Substitutions in a minibinder against a NifU domain protein

The target, NIF system FeS cluster assembly NifU C-terminal domain-containing protein, was represented by this sequence: MVDEQLILASVGPVQAILDAHDGVVNVVDTTDGIIMISLEGGCTGCSSTPMTAMQIYYSLMKLEDVNDVVFVNGELPAYMRAFIDEKLGQ

The starting design was a 64-residue minibinder: SPEKEFLRGHLASIKEIAKQVKKEETENAYDIFEVSKEFLEENIKRIGSEELAKELERIVKIVQ

Co-folded model of the target and the binder:
Amino acid sequence: MVDEQLILASVGPVQAILDAHDGVVNVVDTTDGIIMISLEGGCTGCSSTPMTAMQIYYSLMKLEDVNDVVFVNGELPAYMRAFIDEKLGQ
Amino acid sequence: SPEKEFLRGHLASIKEIAKQVKKEETENAYDIFEVSKEFLEENIKRIGSEELAKELERIVKIVQ
């Protein structure tokens, strides 16, 4: 079972940066270890959003009970996901 | 170039992570910084931008 507080702690450094821009990492769902993330608030659509998504993906895919991470608005480009997947041995 | 400007935006993001890493010095913050740095190194090298490579090196020094 996925611990939501562990998820929030894992993205803490990313959330701290987003706070300065009124951005929020929202955990929408954790069913079956599939973590659904919504990036909300200030910097939607800014050029740094894909890197933020990559950082979250990396941080969460390292957790034992996490099977996948999905961004509801598609912020994580496929080539960045592939980069992280290769690094993690997926 | 659109790709260069895309990577420049990402340098701003990793710079903020570097500051956070220096402030809190946790293993998680270092891990996030390192993976972000590796991504940028690979893509900056691919496009051959000496300007962005130098900027990334300045950001890495924040953590050191």

The site was mostly helical. The target offered nonpolar surface at Pro13, Val14 and Ile17, and again at Pro50, Met51, Met54, Tyr79, Met80 and Phe83, with polar partners including His21, Gln55, Tyr58, Lys62 and Lys87. The binder met it with its first two helices. All structures and binding effects were computed, and none was tested by experiment.

The first variant put tyrosine in place of Ile32 and phenylalanine in place of Ser36, and its predicted binding was weaker than that of the starting design. Both rings, on helix 2, reached target Tyr58, but the serine's hydrogen bond to target Gln55 disappeared, as did the salt bridge from binder Asp31 to target Lys62. Extra packing apparently did not repay the polar losses. The starting design remained the incumbent, the best so far.

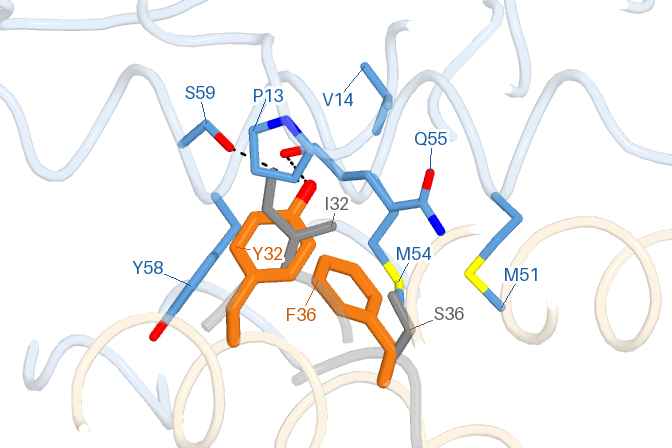
Ile32 to tyrosine and Ser36 to phenylalanine near target Gln55 and Tyr58, with old side chains gray, new ones orange and target residues blue. These views use one predicted model apiece and draw its polar contacts as dashes; the discussion ignores those that don't recur across predictions.

Given methionine in place of Ile32 and tyrosine in place of Glu42, the binder was expected to bind worse. Methionine added target Val14, while tyrosine lay against target Phe83 as glutamate had. Elsewhere, binder His10 lost its hydrogen bond to the backbone of target Ser47, and binder Phe39 left target Met51. Neither substitution was kept.

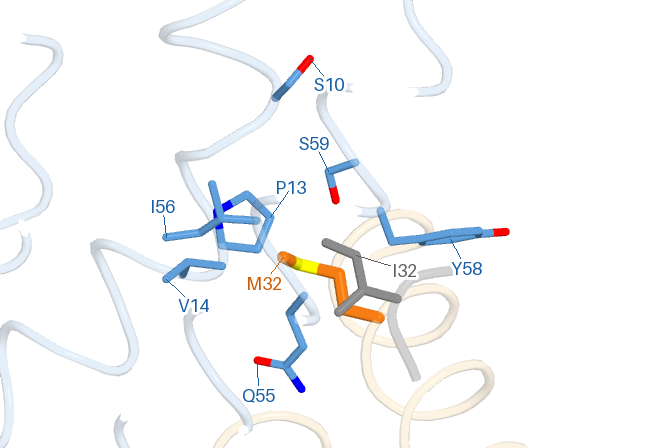
Ile32 to methionine near target Pro13, Val14 and Gln55.

Glutamate in place of Asn28 and glycine in place of Phe39 greatly weakened predicted binding. No reliable bound arrangement emerged, and the variant was dropped. Asn28 had hydrogen-bonded to the backbone of target Ser10, and Phe39 had nestled among target Met51, Met54, Tyr79, Met80 and Phe83. Losing that ring was a plausible cause, though glycine also tends to destabilize helices.

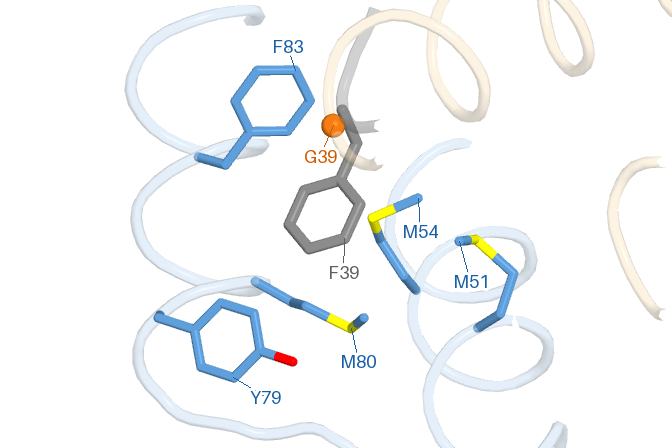
Phe39 to glycine, with target Met51, Tyr79 and Phe83.

For modelled binding, tyrosine in place of Glu16 and isoleucine in place of Ala29 were about neutral. Tyrosine, on helix 1, rested on target Ile17, which glutamate had only grazed. Isoleucine gave up alanine's contact with target Pro13, and binder Asn28 lost its hydrogen bond. Gain and loss may have cancelled, and the incumbent stayed.

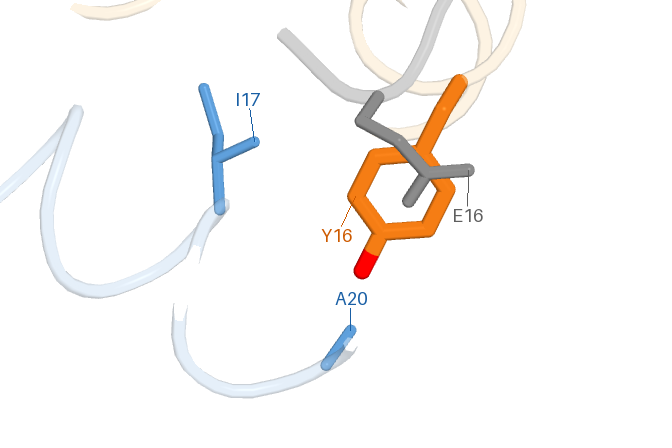
Glu16 to tyrosine near target Ile17 and Ala20.

With methionine in place of Ile32 and tryptophan in place of Phe39, computed affinity was lower than the incumbent's. Tryptophan found no partners beyond those of phenylalanine, methionine traded target Gln55 for Val14, and binder Phe6 left target Pro50. The pair was set aside.

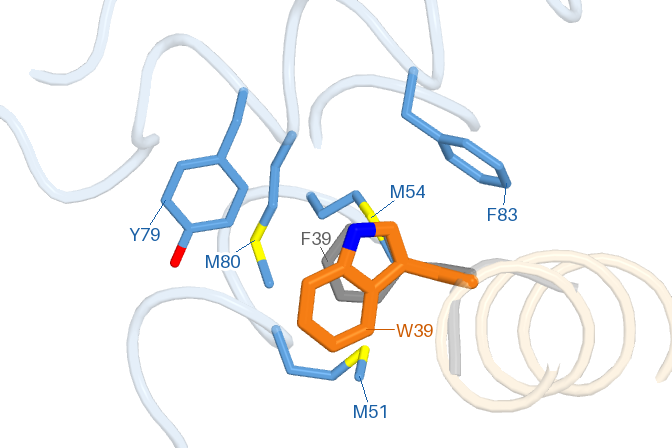
Phe39 to tryptophan among target Met54, Tyr79 and Phe83.

The next variant put leucine in place of Ile14 and valine in place of Glu41, and its predicted binding was stronger than the incumbent's. Neither position touched the target consistently, before or after. Binder Glu24 gained target Pro13 and binder His10 lost its bond to target Ser47, which did not explain the improvement. Both substitutions were carried forward.

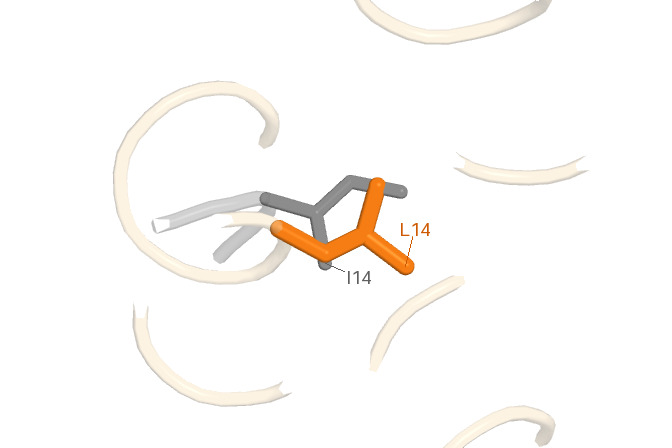
Ile14 to leucine, with no target residue near enough to draw.

Given arginine in place of Ala29 and methionine in place of Phe39, the binder was expected to bind far worse. Arginine still touched target Pro13, although binder Glu24 no longer did. Methionine kept most of phenylalanine's partners but missed target Tyr79, suggesting that a flexible chain filled this patch less well than a ring. The incumbent stood.

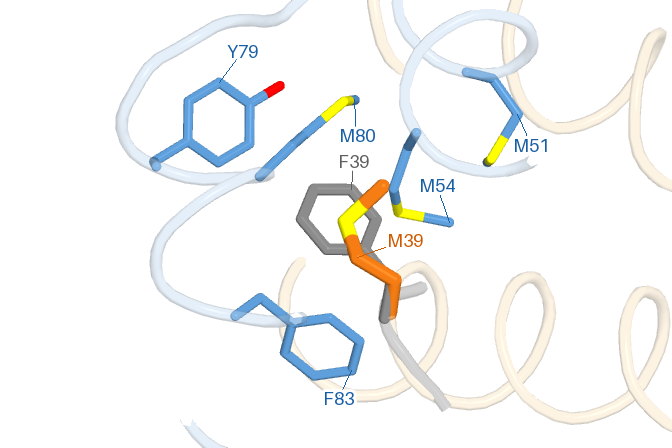
Phe39 to methionine among target Met51, Tyr79 and Phe83.

Tryptophan in place of both Glu24 and Ala29 weakened modelled binding. The ring at 29 spread over target Pro13, Ala16 and Ile17, but the one at 24 found no lasting partner. Binder Phe6, Ser13 and Glu16 all lost contacts, as though the bulk had disturbed the seating of helix 1. Neither tryptophan was retained.

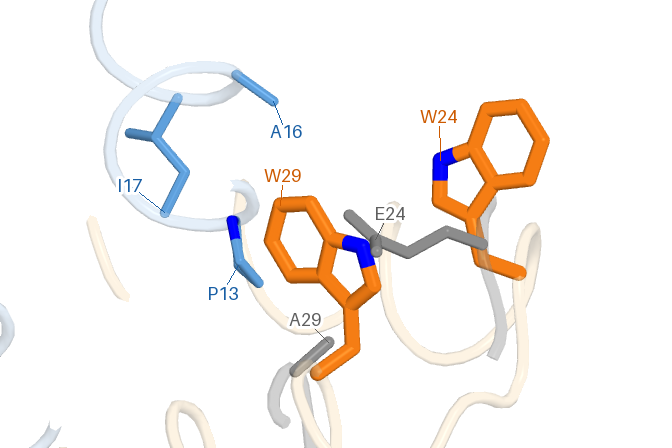
Ala29 and Glu24 to tryptophan, with target Pro13, Ala16 and Ile17.

For predicted binding, phenylalanine in place of Glu16 and methionine in place of Phe39 were very harmful. The new ring covered target Ile17 and Ala20, but methionine again missed target Tyr79. The repeat pointed toward position 39 without isolating it, and the variant was discarded.

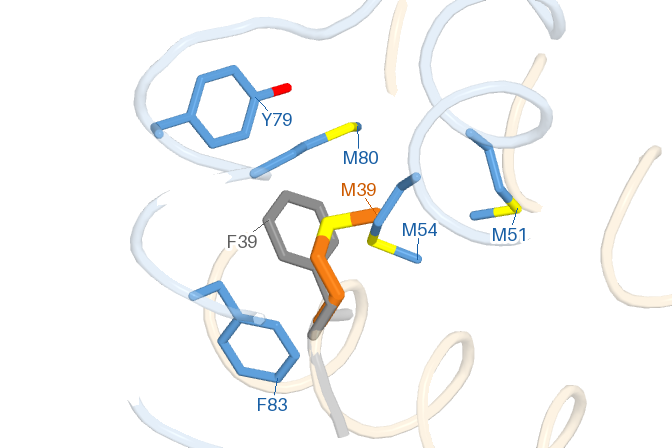
Phe39 to methionine beside target Met54, Tyr79 and Met80.

With serine in place of Asn28 and valine in place of Glu42, computed affinity fell. Serine lost the bond to the backbone of target Ser10, and valine only brushed target Phe83. Both shorter side chains seemed to lack reach, and neither was kept.

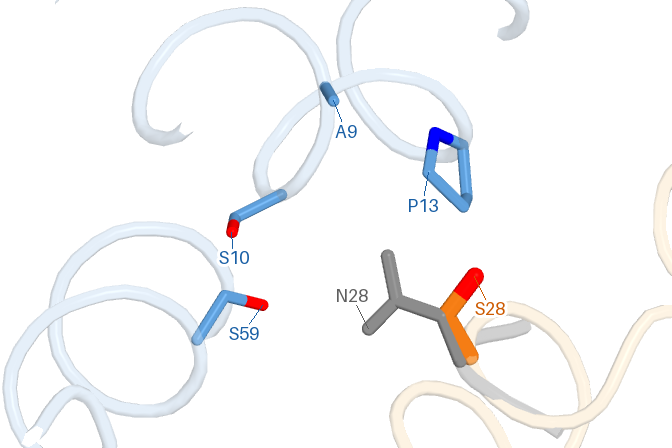
Asn28 to serine near target Ala9, Ser10 and Pro13.

Another variant put serine in place of binder Ile17 and glutamate in place of Lys19, and its predicted binding exceeded the incumbent's. Serine largely gave up the packing on target Ile17, and position 19 had no stable contact in either form. However, binder Glu16 gained a hydrogen bond to target His21, and binder Ile32 reached target Val14. The smaller residue may have let its neighbours settle closer. This variant became the incumbent.

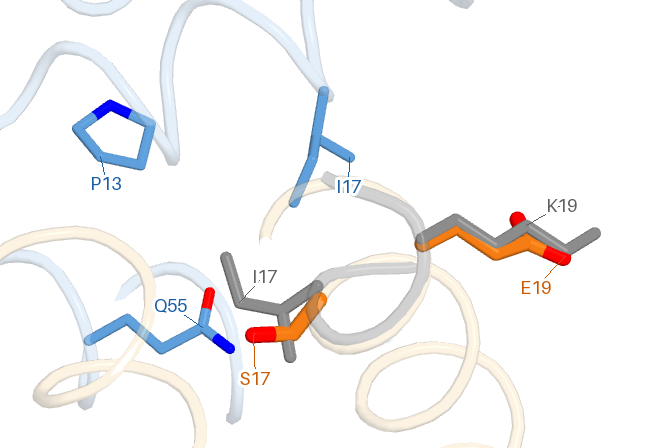
Binder Ile17 to serine and Lys19 to glutamate, with target Pro13, Ile17 and Gln55.

Given glycine in place of Glu16 and threonine in place of Glu42, the binder was expected to bind less well. Glycine lost target His21 and scarcely met target Ile17, while threonine only skimmed target Phe83. Contact thinned on both helices, and the pair was dropped.

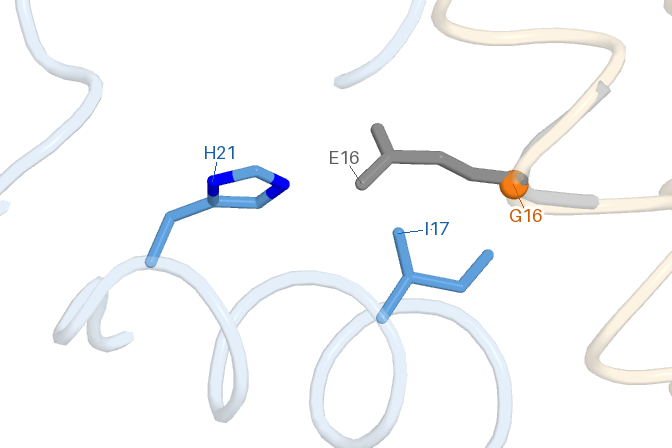
Glu16 to glycine near target Ile17 and His21.

Aspartate in place of Glu16 and tyrosine in place of Ile32 sharply weakened predicted binding. The shorter acid no longer reached target His21. Tyrosine added a hydrogen bond to the backbone of target Ser10, but binder Phe39 lost target Met51. Once more, extra contacts at position 32 came with a poorer design, so the incumbent stayed.

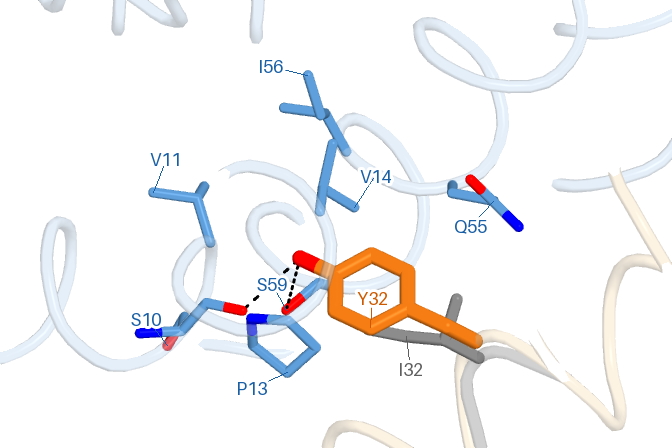
Ile32 to tyrosine near target Ser10, Pro13 and Gln55.

For modelled binding, asparagine in place of Glu16 and lysine in place of Val35 were severely damaging. The binder shifted: position 16 left target Ile17 and His21, and position 35 moved from target Tyr58 to Tyr79, Met80 and Phe83. A long, charged side chain may have fitted poorly where compact valine had sat. The variant was rejected.

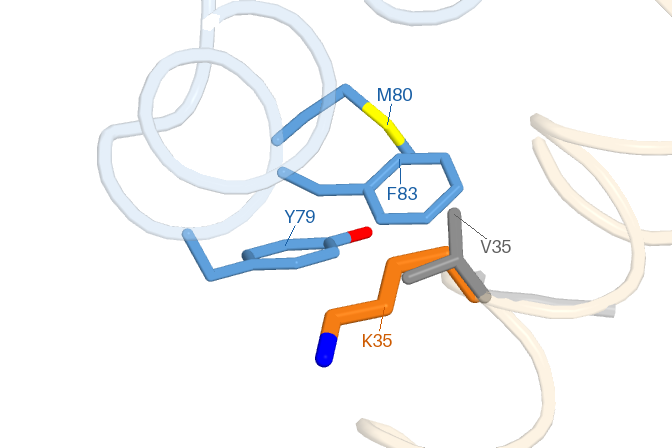
Val35 to lysine near target Tyr79, Met80 and Phe83, with the old binder laid onto the new pose.

With histidine in place of Glu16 and tryptophan in place of Leu40, computed affinity was far lower. Histidine still touched target Ile17 and His21 but made no hydrogen bond. Tryptophan hardly met target Met51, against which leucine had packed, perhaps because the broad ring could not fit there. Neither was carried forward.

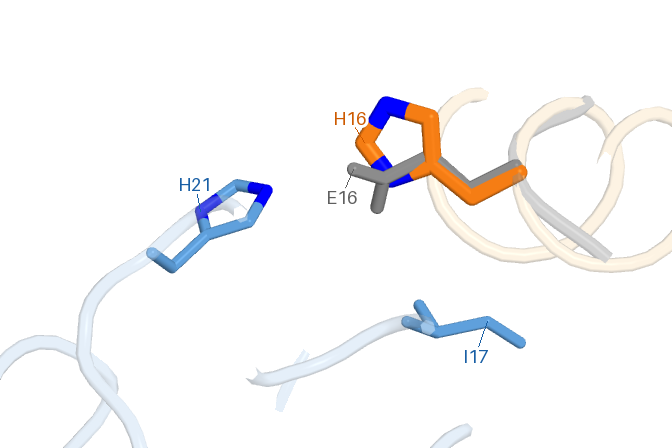
Glu16 to histidine near target Ile17 and His21.

The following variant put tyrosine in place of Glu24 and leucine in place of Asn43, and its predicted binding was much weaker than the incumbent's. Tyrosine lost target Pro13, and leucine made only a glancing contact with target Tyr79. Binder Gln20 and Glu42 also came away from target Pro13 and Phe83, respectively. The incumbent was unchanged.

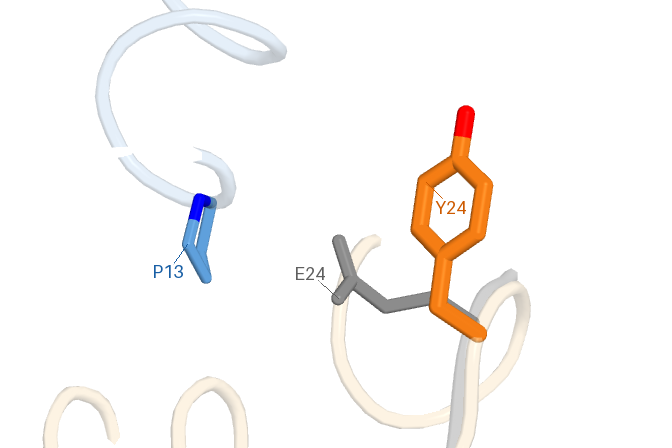
Glu24 to tyrosine, with target Pro13.

Given lysine in place of Glu24 and aspartate in place of Glu38, the binder was expected to bind far worse. Aspartate preserved the salt bridge to target Lys87. However, binder positions 20 and 24 both lost target Pro13, and binder Ile32 lost target Val14, hinting at trouble around the charge reversal. The pair was discarded.

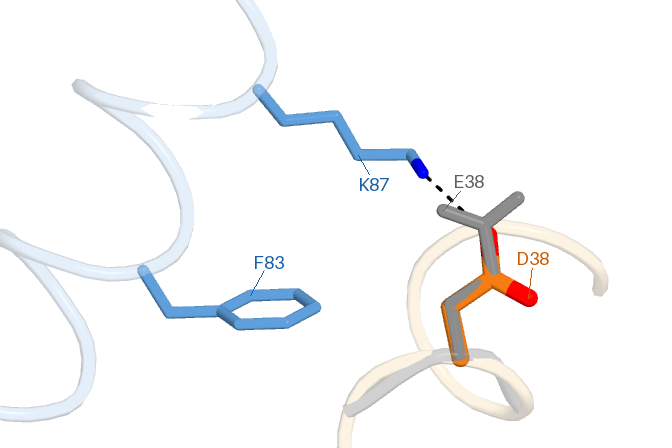
Glu38 to aspartate near target Phe83 and Lys87.

Tyrosine in place of His10 and leucine in place of Glu16 strengthened predicted binding. Tyrosine kept histidine's packing on target Pro50, Met51 and Met80 and added a hydrogen bond to target Tyr79, which binder Phe6 stopped touching. Leucine offered nonpolar surface to target Ile17 and gave up the bond to target His21, so that bond appeared dispensable. Binder Asp31 also gained a hydrogen bond to target Tyr58. Both substitutions were kept, though their contributions could not be separated.

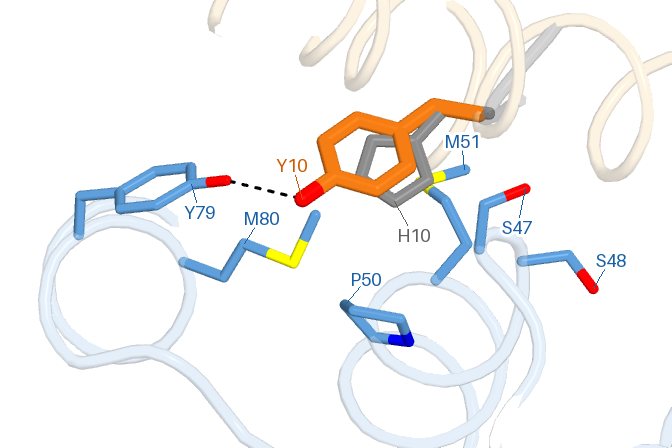
His10 to tyrosine among target Pro50, Met51, Tyr79 and Met80.

For modelled binding, leucine in place of Glu24 and valine in place of Glu42 were very harmful. Valine still met target Phe83, but leucine lay on target Ile17 instead of Pro13, and the binder shifted. Its Tyr10 lost target Pro50, Met80 and the bond to Tyr79. Neither substitution was adopted.

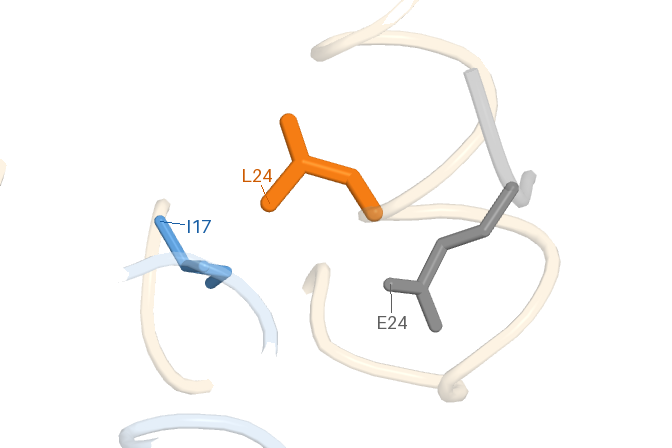
Glu24 to leucine near target Ile17, with the old binder laid onto the new pose.

The best design carried Tyr10, Leu14, Leu16, Ser17, Glu19 and Val41. Its interface was modelled with confidence, and its predicted binding was far better than that of the start.

Final sequence: SPEKEFLRGYLASLKLSAEQVKKEETENAYDIFEVSKEFLVENIKRIGSEELAKELERIVKIVQ

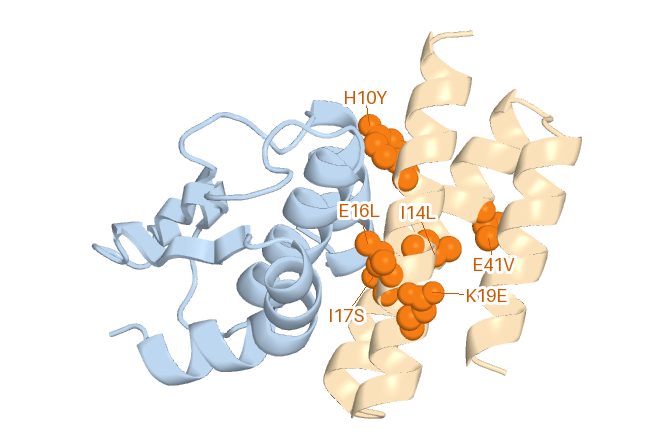
The final complex, with the target pale blue, the binder pale orange and side chains that differ from the start as orange spheres.

The predictions favored aromatic rings against the target's methionine-rich patch: phenylalanine at binder position 39 and a hydrogen-bonding tyrosine at 10. Around target Pro13, Val14 and Ile17, they favored binder Leu16, Gln20, Glu24, Ala29 and Ile32, with a small residue at 17, while compact Val35 covered target Tyr58. Polar links ran along helix 2, from binder Asn28 to the target backbone, Asp31 to target Tyr58 and Lys62, Ser36 to target Gln55, and Glu38 to target Lys87. Binder Glu42 lay against target Phe83.

The predictions disfavored replacing binder Phe39 or Glu24, adding bulk at 32, 36 or 40, placing lysine at 35, and shortening 28 or 42. Because substitutions came in pairs, each of these preferences remained an inference. Across the variants, new contacts at one position often came with losses elsewhere, and predicted binding seemed to depend on how well both helices stayed seated.